# Nanobody recognition of a bacterial cyclic nucleotide-binding domain

The target was a bacterial cyclic nucleotide-binding domain-containing protein.

Target sequence: MFNEINILRAMPIFKNIEIGKLEKIFNLLHLVKIKKGDVLIKEDEIAREFYILLSGQYKISFKNGKHITLDKKGDFIGWATIIAAPKYLGTGIALTDGDAFKLTRQDFMDLLISDSEIGNQIMANGSELTAKHL

Starting nanobody, numbered sequentially along the chain: QVQLVESGGGSVQAGGSLRLSCAASGYPISDLVVAWFRQAPGKGDERVAVIVPIAGRTNYADSVKGRFTISQDNAKNTVYLQMNSLKPEDTALYYCASAYAEGLGSGYTNWGQGTQVTVSS

Backbone model:
Amino acid sequence: MFNEINILRAMPIFKNIEIGKLEKIFNLLHLVKIKKGDVLIKEDEIAREFYILLSGQYKISFKNGKHITLDKKGDFIGWATIIAAPKYLGTGIALTDGDAFKLTRQDFMDLLISDSEIGNQIMANGSELTAKHL
Amino acid sequence: QVQLVESGGGSVQAGGSLRLSCAASGYPISDLVVAWFRQAPGKGDERVAVIVPIAGRTNYADSVKGRFTISQDNAKNTVYLQMNSLKPEDTALYYCASAYAEGLGSGYTNWGQGTQVTVSS
Repeated sequence: MFNEINILRAMPIFKNIEIGKLEKIFNLLHLVKIKKGDVLIKEDEIAREFYILLSGQYKISFKNGKHITLDKKGDFIGWATIIAAPKYLGTGIALTDGDAFKLTRQDFMDLLISDSEIGNQIMANGSELTAKHL
Repeated sequence: QVQLVESGGGSVQAGGSLRLSCAASGYPISDLVVAWFRQAPGKGDERVAVIVPIAGRTNYADSVKGRFTISQDNAKNTVYLQMNSLKPEDTALYYCASAYAEGLGSGYTNWGQGTQVTVSS
């Protein structure tokens, strides 16, 4: 628990969240090992789970022919199930072996709704993670 | 390709209001995170408002809370920034950007060219 809480504290998505609230988040996490070539999410499937990356490289491909690459600890795959729609909007594939935390959409959404301070802070942190100027 | 075009900028007296539009094409805004940024002369960029698709959840910079409102119209594929109680320090180039909602950490992948807002004393 203590070591895992420190891992969460180091993730940009969880910055400025008190340790007691991080424990609520930690209780939802399931560690999974991912192999190169694994399909984590598939476009148009019902989105029941999403991932917080610990290691590895991953690609998400979209219906417009574009893709994004995610490779940082604390990046999310399946984030749209939290902020957009209850189905996957792209196909996510592991480019390497890696580790991740897996969460259910329902448990995470229930937490964000029941504790608006966590919800508001997570959305603010998520915006900072996507908001960089070049 | 996601393309973003801003409009609605202009000059206004302090205390006035403007409504900016960010019209998207090439991808539905219901599948994107959209933010408004501004760049004042001689200053770095500031993200002033963000809207995510689910339930229109929003976040605002402290400098604009209570005065600016971000919203979206999925039928028009457009995001709006309603700016009320404008101050001279709100003078800036305002532009929008989008990120694919599916992946957190990739950053904003598409940017508009911006619309100028000038607020006089």

All structures and effects on binding were computed, not measured.

## Design 1: R57F and G103V

Together, R57F and G103V were predicted to improve binding. In CDR3, Gly103 had only grazed a hydrophobic patch, whereas valine packed against target Ile60, Ile68 and Leu70, plausibly filling empty space. In CDR2, position 57 exchanged target Met123 for Ser127, while binder Ile54 lost a backbone hydrogen bond to target Ile83. Neither edit could be credited alone, and both were carried forward.

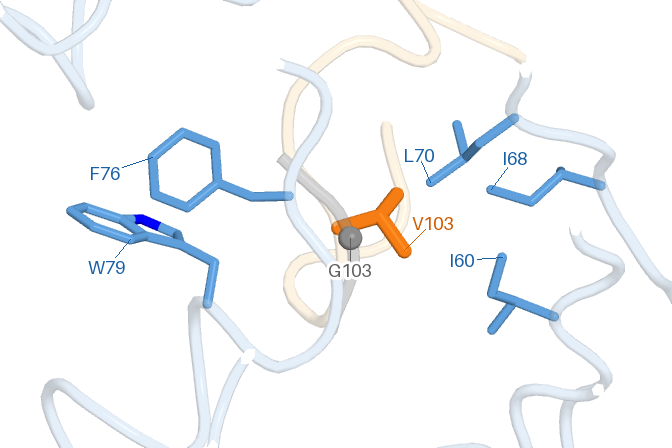
G103V, with the old residue in gray, the new in orange, and target Ile60, Ile68, Leu70, Phe76 and Trp79 in blue. Each close-up shows one of several predicted models, with close polar atoms joined by dashes; only those that persist from model to model count as bonds in the text.

## Design 2: Y100L, A101G and V103T

With Y100L, A101G and V103T, predicted binding was far weaker than for the best design so far. No reliable pose emerged, so only the old contacts offered clues. Leucine could not reproduce the hydrogen bond from binder Tyr100 to target Asn64, and threonine brought a hydroxyl where Val103 had met only hydrocarbon side chains.

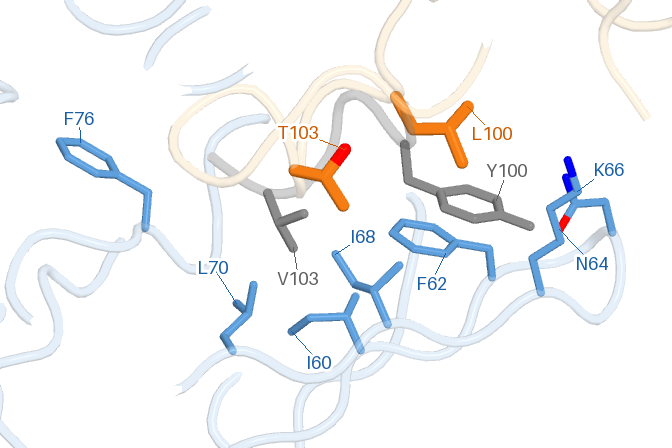
V103T and Y100L beside target Ile60, Phe62, Asn64, Ile68 and Leu70.

## Design 3: Y27L, A55D and S106I

The combination of Y27L, A55D and S106I was computed to be highly unfavorable, and the binder could not be placed with confidence. Tyr27 in CDR1 had rested on target Phe62, Lys63 and Asn64, and Ala55 in CDR2 on target Ile83. Losing the ring or putting a charge beside that isoleucine may have been costly.

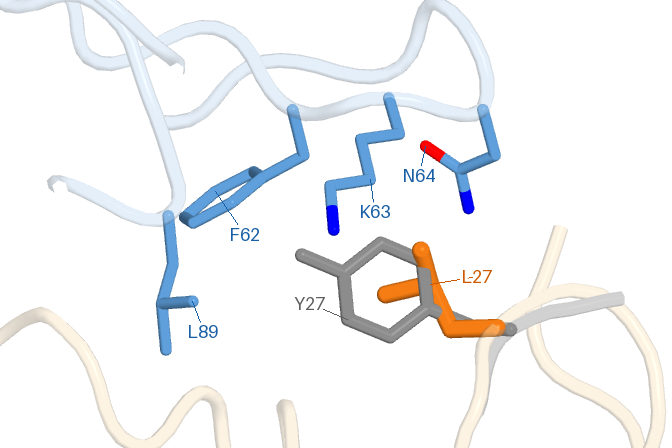
Y27L with target Phe62, Lys63, Asn64 and Leu89.

## Design 4: V103I and G105R

The design carrying V103I and G105R was predicted to bind worse. Binder Ile103 met the same target residues as valine, so its extra carbon found no new partner. Binder Arg105 only brushed target Asp75, forming no salt bridge, and binder Tyr108 lost contact with target Leu134.

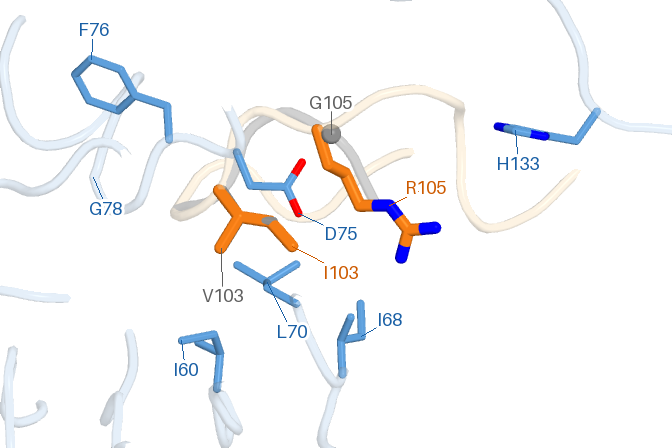
V103I and G105R near target Ile60, Ile68, Leu70, Asp75 and His133.

## Design 5: D31E, Y108H and T109S

D31E, Y108H and T109S were predicted to weaken binding. Glu31 in CDR1 preserved the salt bridge to target Lys63. In CDR3, Tyr108 had covered target Thr130, Ala131 and Leu134, but histidine lay against Ile68 instead. Binder Ser109 and Val33 picked up Leu134 and Thr130, respectively, perhaps an inadequate substitute for a broad aromatic face.

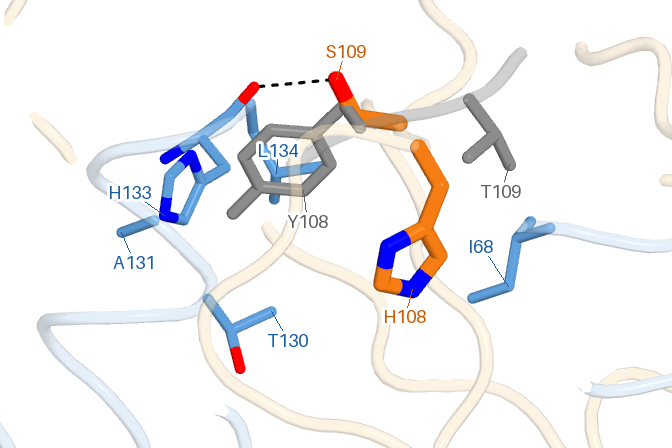
Y108H and T109S among target Ile68, Thr130, Ala131 and Leu134.

## Design 6: D31S, A101G and Y108F

After D31S, A101G and Y108F, predicted binding was much weaker, with no dependable pose to inspect. Binder Ser31 lacked the charge that had paired with target Lys63, and Phe108 lacked tyrosine's hydroxyl. Binder Gly101 could in principle keep alanine's backbone hydrogen bond to target Ala80, but may have loosened CDR3.

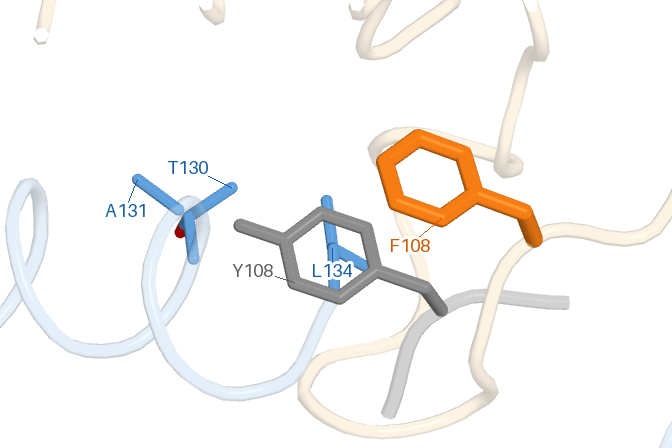
Y108F beside target Thr130, Ala131 and Leu134.

## Design 7: Y27F, P28H and Y100F

Y27F, P28H and Y100F were predicted to impair binding severely, leaving the geometry of the complex uncertain. Both aromatic rings survived, but binder Phe100 had no hydroxyl to offer target Asn64. Replacing Pro28, which had touched target Lys63, may also have relaxed the shape of CDR1.

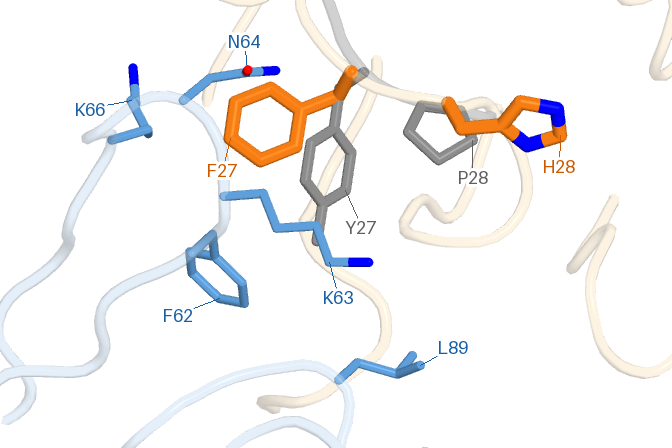
Y27F and P28H near target Phe62, Lys63 and Asn64.

## Design 8: L104F and G105A

Pairing L104F with G105A was computed to be unfavorable. Binder Leu104 had nestled among target Phe76, Trp79, Gly126 and Leu129, with a backbone hydrogen bond to Phe76. Phenylalanine kept only Trp79 and Gly126 and lost that bond, suggesting that a flat ring fitted less well than a branched chain. Binder Ala105 made little contact.

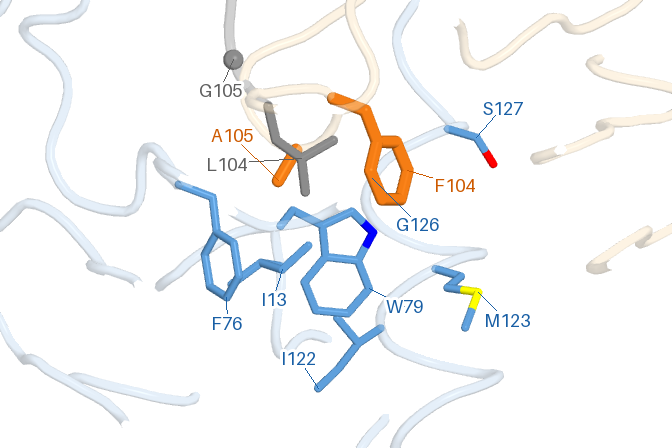
L104F and G105A with target Ile13, Phe76, Trp79 and Gly126.

## Design 9: V50M, A101G and L104I

With V50M, A101G and L104I, the nanobody was predicted to bind far worse and found no convincing placement. Binder Val50 had scarcely reached target Ser127. Isoleucine at 104 moved the branch closer to the backbone, possibly disturbing the fit against target Phe76. A101G again accompanied a large loss, though never on its own.

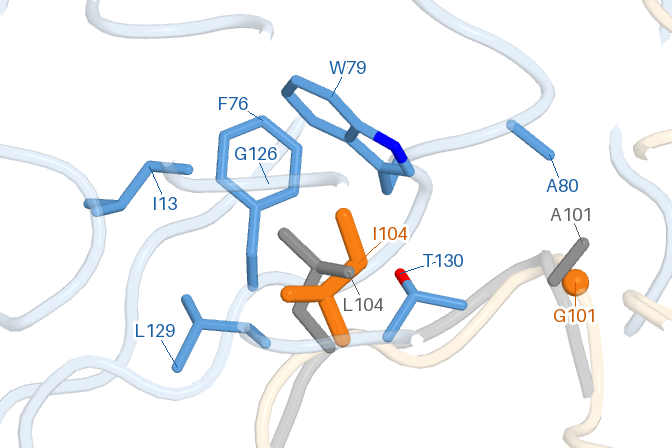
L104I and A101G near target Phe76, Trp79, Ala80 and Leu129.

## Design 10: E102F, G105H and T109N

E102F, G105H and T109N were predicted to weaken binding greatly, and no trustworthy pose resulted. Binder Glu102 had lain against target Ile41, Gly78 and Leu89 and made hydrogen bonds to Gly78, Trp79 and Thr81. Phenylalanine may have been too bulky there, or histidine too large for the glycine site at 105.

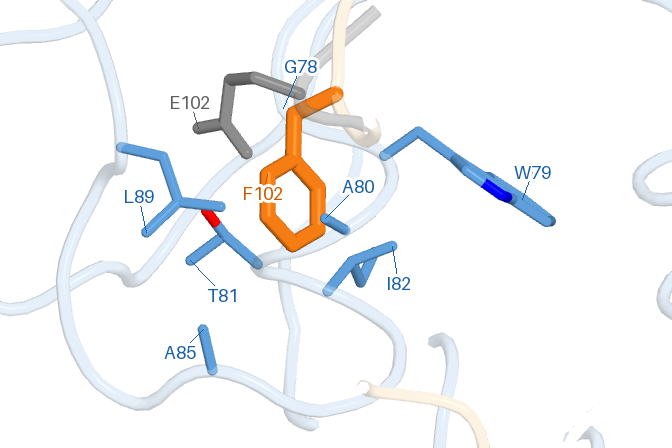
E102F laid onto the earlier design's pose, beside target Gly78, Trp79, Thr81 and Leu89.

## Design 11: G26D and Y100E

Introducing G26D and Y100E made predicted binding far weaker, with the binder's placement unresolved. Glutamate removed the ring that binder Tyr100 had set against target Phe62 and Ile68. Both edits also brought negative charge near target Asn64, where burial might have cost more than any hydrogen bond repaid.

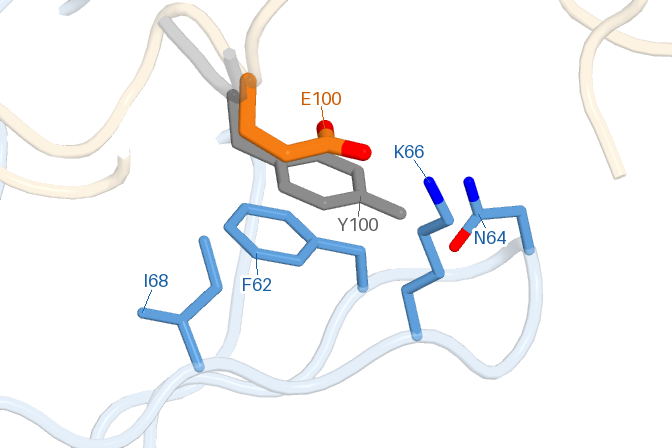
Y100E with target Phe62, Asn64, Lys66 and Ile68.

## Design 12: Y27L and Y100N

Y27L with Y100N was computed to be strongly unfavorable and gave no credible pose. The two binder tyrosines had both engaged target Phe62 and Asn64. Asparagine retained hydrogen-bonding groups, but probably lacked the reach and nonpolar surface to stand in for tyrosine.

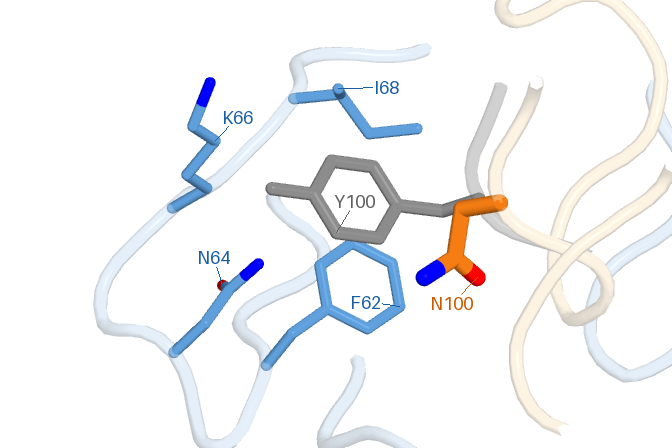
Y100N beside target Phe62, Asn64, Lys66 and Ile68.

## Design 13: N59S and E102D

N59S and E102D were predicted to impair binding sharply, and the complex could not be modelled reliably. Binder Asn59 had only skimmed target Ser127, which made position 102 the likelier cause. Aspartate kept the charge but was one methylene shorter, perhaps too short to pack against target Ile41 and Leu89.

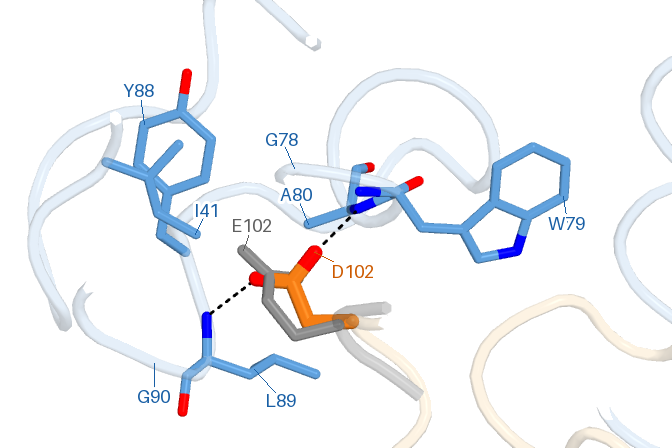
E102D near target Ile41, Gly78, Trp79 and Leu89.

## Design 14: L104F and G105P

The design with L104F and G105P was predicted to bind worse. Binder Phe104 reached target Thr130, but again gave up Leu129 and both the packing and the backbone bond with Phe76. Binder Pro105 added little contact. Similar losses with two different neighbors pointed toward the phenylalanine.

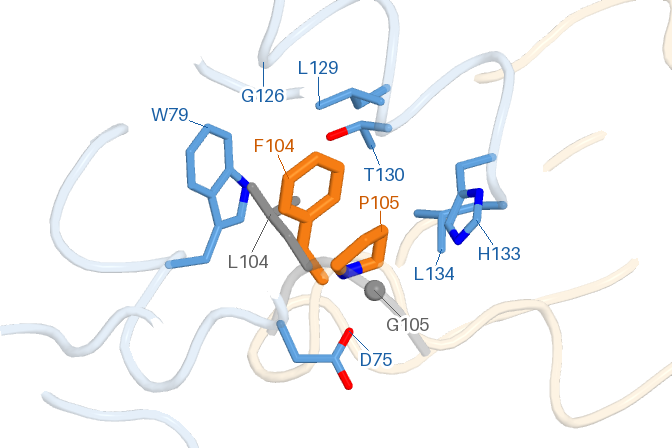
L104F and G105P among target Trp79, Gly126, Leu129 and Thr130.

## Design 15: V52I, E102L and S106G

V52I, E102L and S106G were predicted to strengthen binding relative to design 1, until then the best design so far. Binder Leu102 gave up glutamate's hydrogen bonds to target Trp79 and Thr81 but kept the backbone bond to Gly78. It packed against target Phe62 and Gly90 as well as Ile41 and Leu89, suggesting that this largely nonpolar site suited an uncharged chain.

In CDR2, Ile52 reached target Trp79, whereas valine had lacked a steady partner. Binder Gly106, like serine, stayed at the margin of target Ile68 and Leu70. All three edits were carried forward.

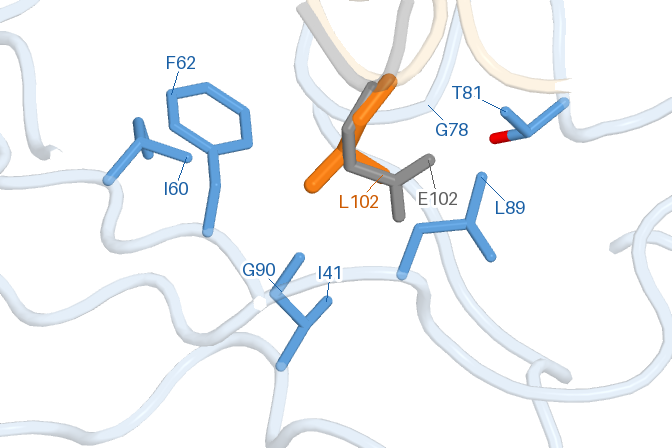
E102L with target Ile41, Phe62, Gly78, Thr81, Leu89 and Gly90.

## Design 16: L102E and G106S

The reversions L102E and G106S made predicted binding far weaker. Binder Glu102 regained its backbone bond to target Trp79 but lost Phe62 and Gly90, while Ser106 remained peripheral. Binder Ile52 parted from target Trp79, and binder Leu104 from target Ile13 and Leu129. A restored salt bridge between binder Asp31 and target Lys63 did not compensate. V52I alone therefore did not sustain the gain, and the contacts implicated Leu102 more than Gly106, although the two were never separated.

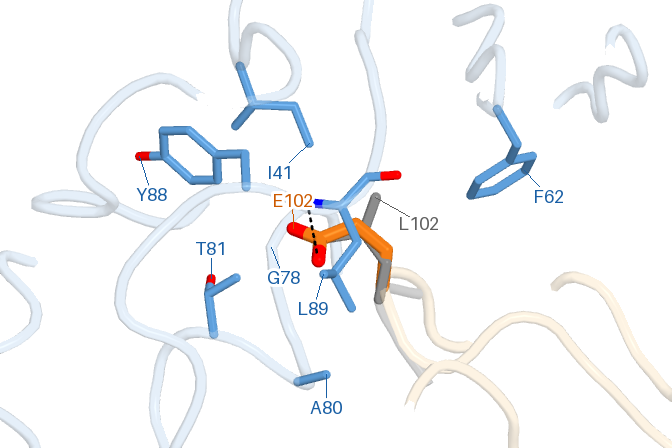
L102E beside target Ile41, Phe62, Gly78 and Leu89.

## What the target wants from a binder

Design 15 was the best overall, carrying V52I, R57F, E102L, G103V and S106G. Its predicted binding was far stronger than that of the starting nanobody, and its interface was modelled with moderate confidence.

Final sequence: QVQLVESGGGSVQAGGSLRLSCAASGYPISDLVVAWFRQAPGKGDERVAVIIPIAGFTNYADSVKGRFTISQDNAKNTVYLQMNSLKPEDTALYYCASAYALVLGGGYTNWGQGTQVTVSS

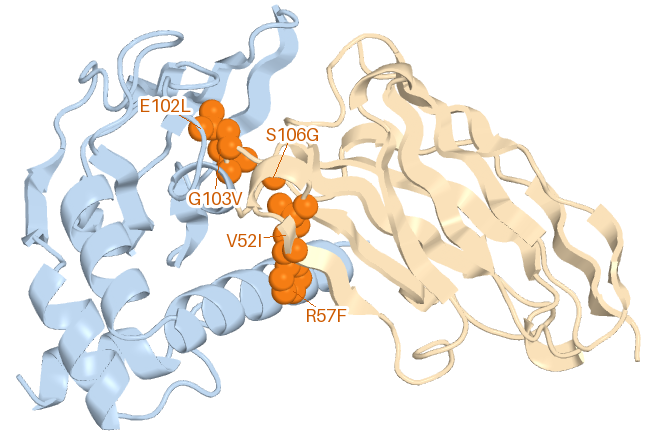
The final complex, with the target in pale blue, the binder in pale orange and side chains that differ from the start as orange spheres.

The predictions favored a CDR3 with medium-sized aliphatic side chains at its center: Leu102 against target Ile41, Phe62 and Leu89, Val103 against target Ile60 and Leu70, and Leu104 among target Ile13, Phe76, Trp79 and Leu129. Backbone hydrogen bonds tied binder Ala101, Leu102 and Leu104 to target Ala80, Gly78 and Phe76, respectively. Around this core, the favored binder kept Tyr27 and Tyr100 at target Asn64 and Tyr108 on target Thr130 and Ala131. Its CDR2 placed hydrophobic Ile52 on target Trp79 and Phe57 on target Met123 and Ala124.

The predictions disfavored designs that replaced those tyrosines, put glycine at 101, used an acidic or aromatic residue at 102, departed from Val103 or Leu104, or enlarged Gly105. Because the edits always came in groups, each of these preferences remained an inference.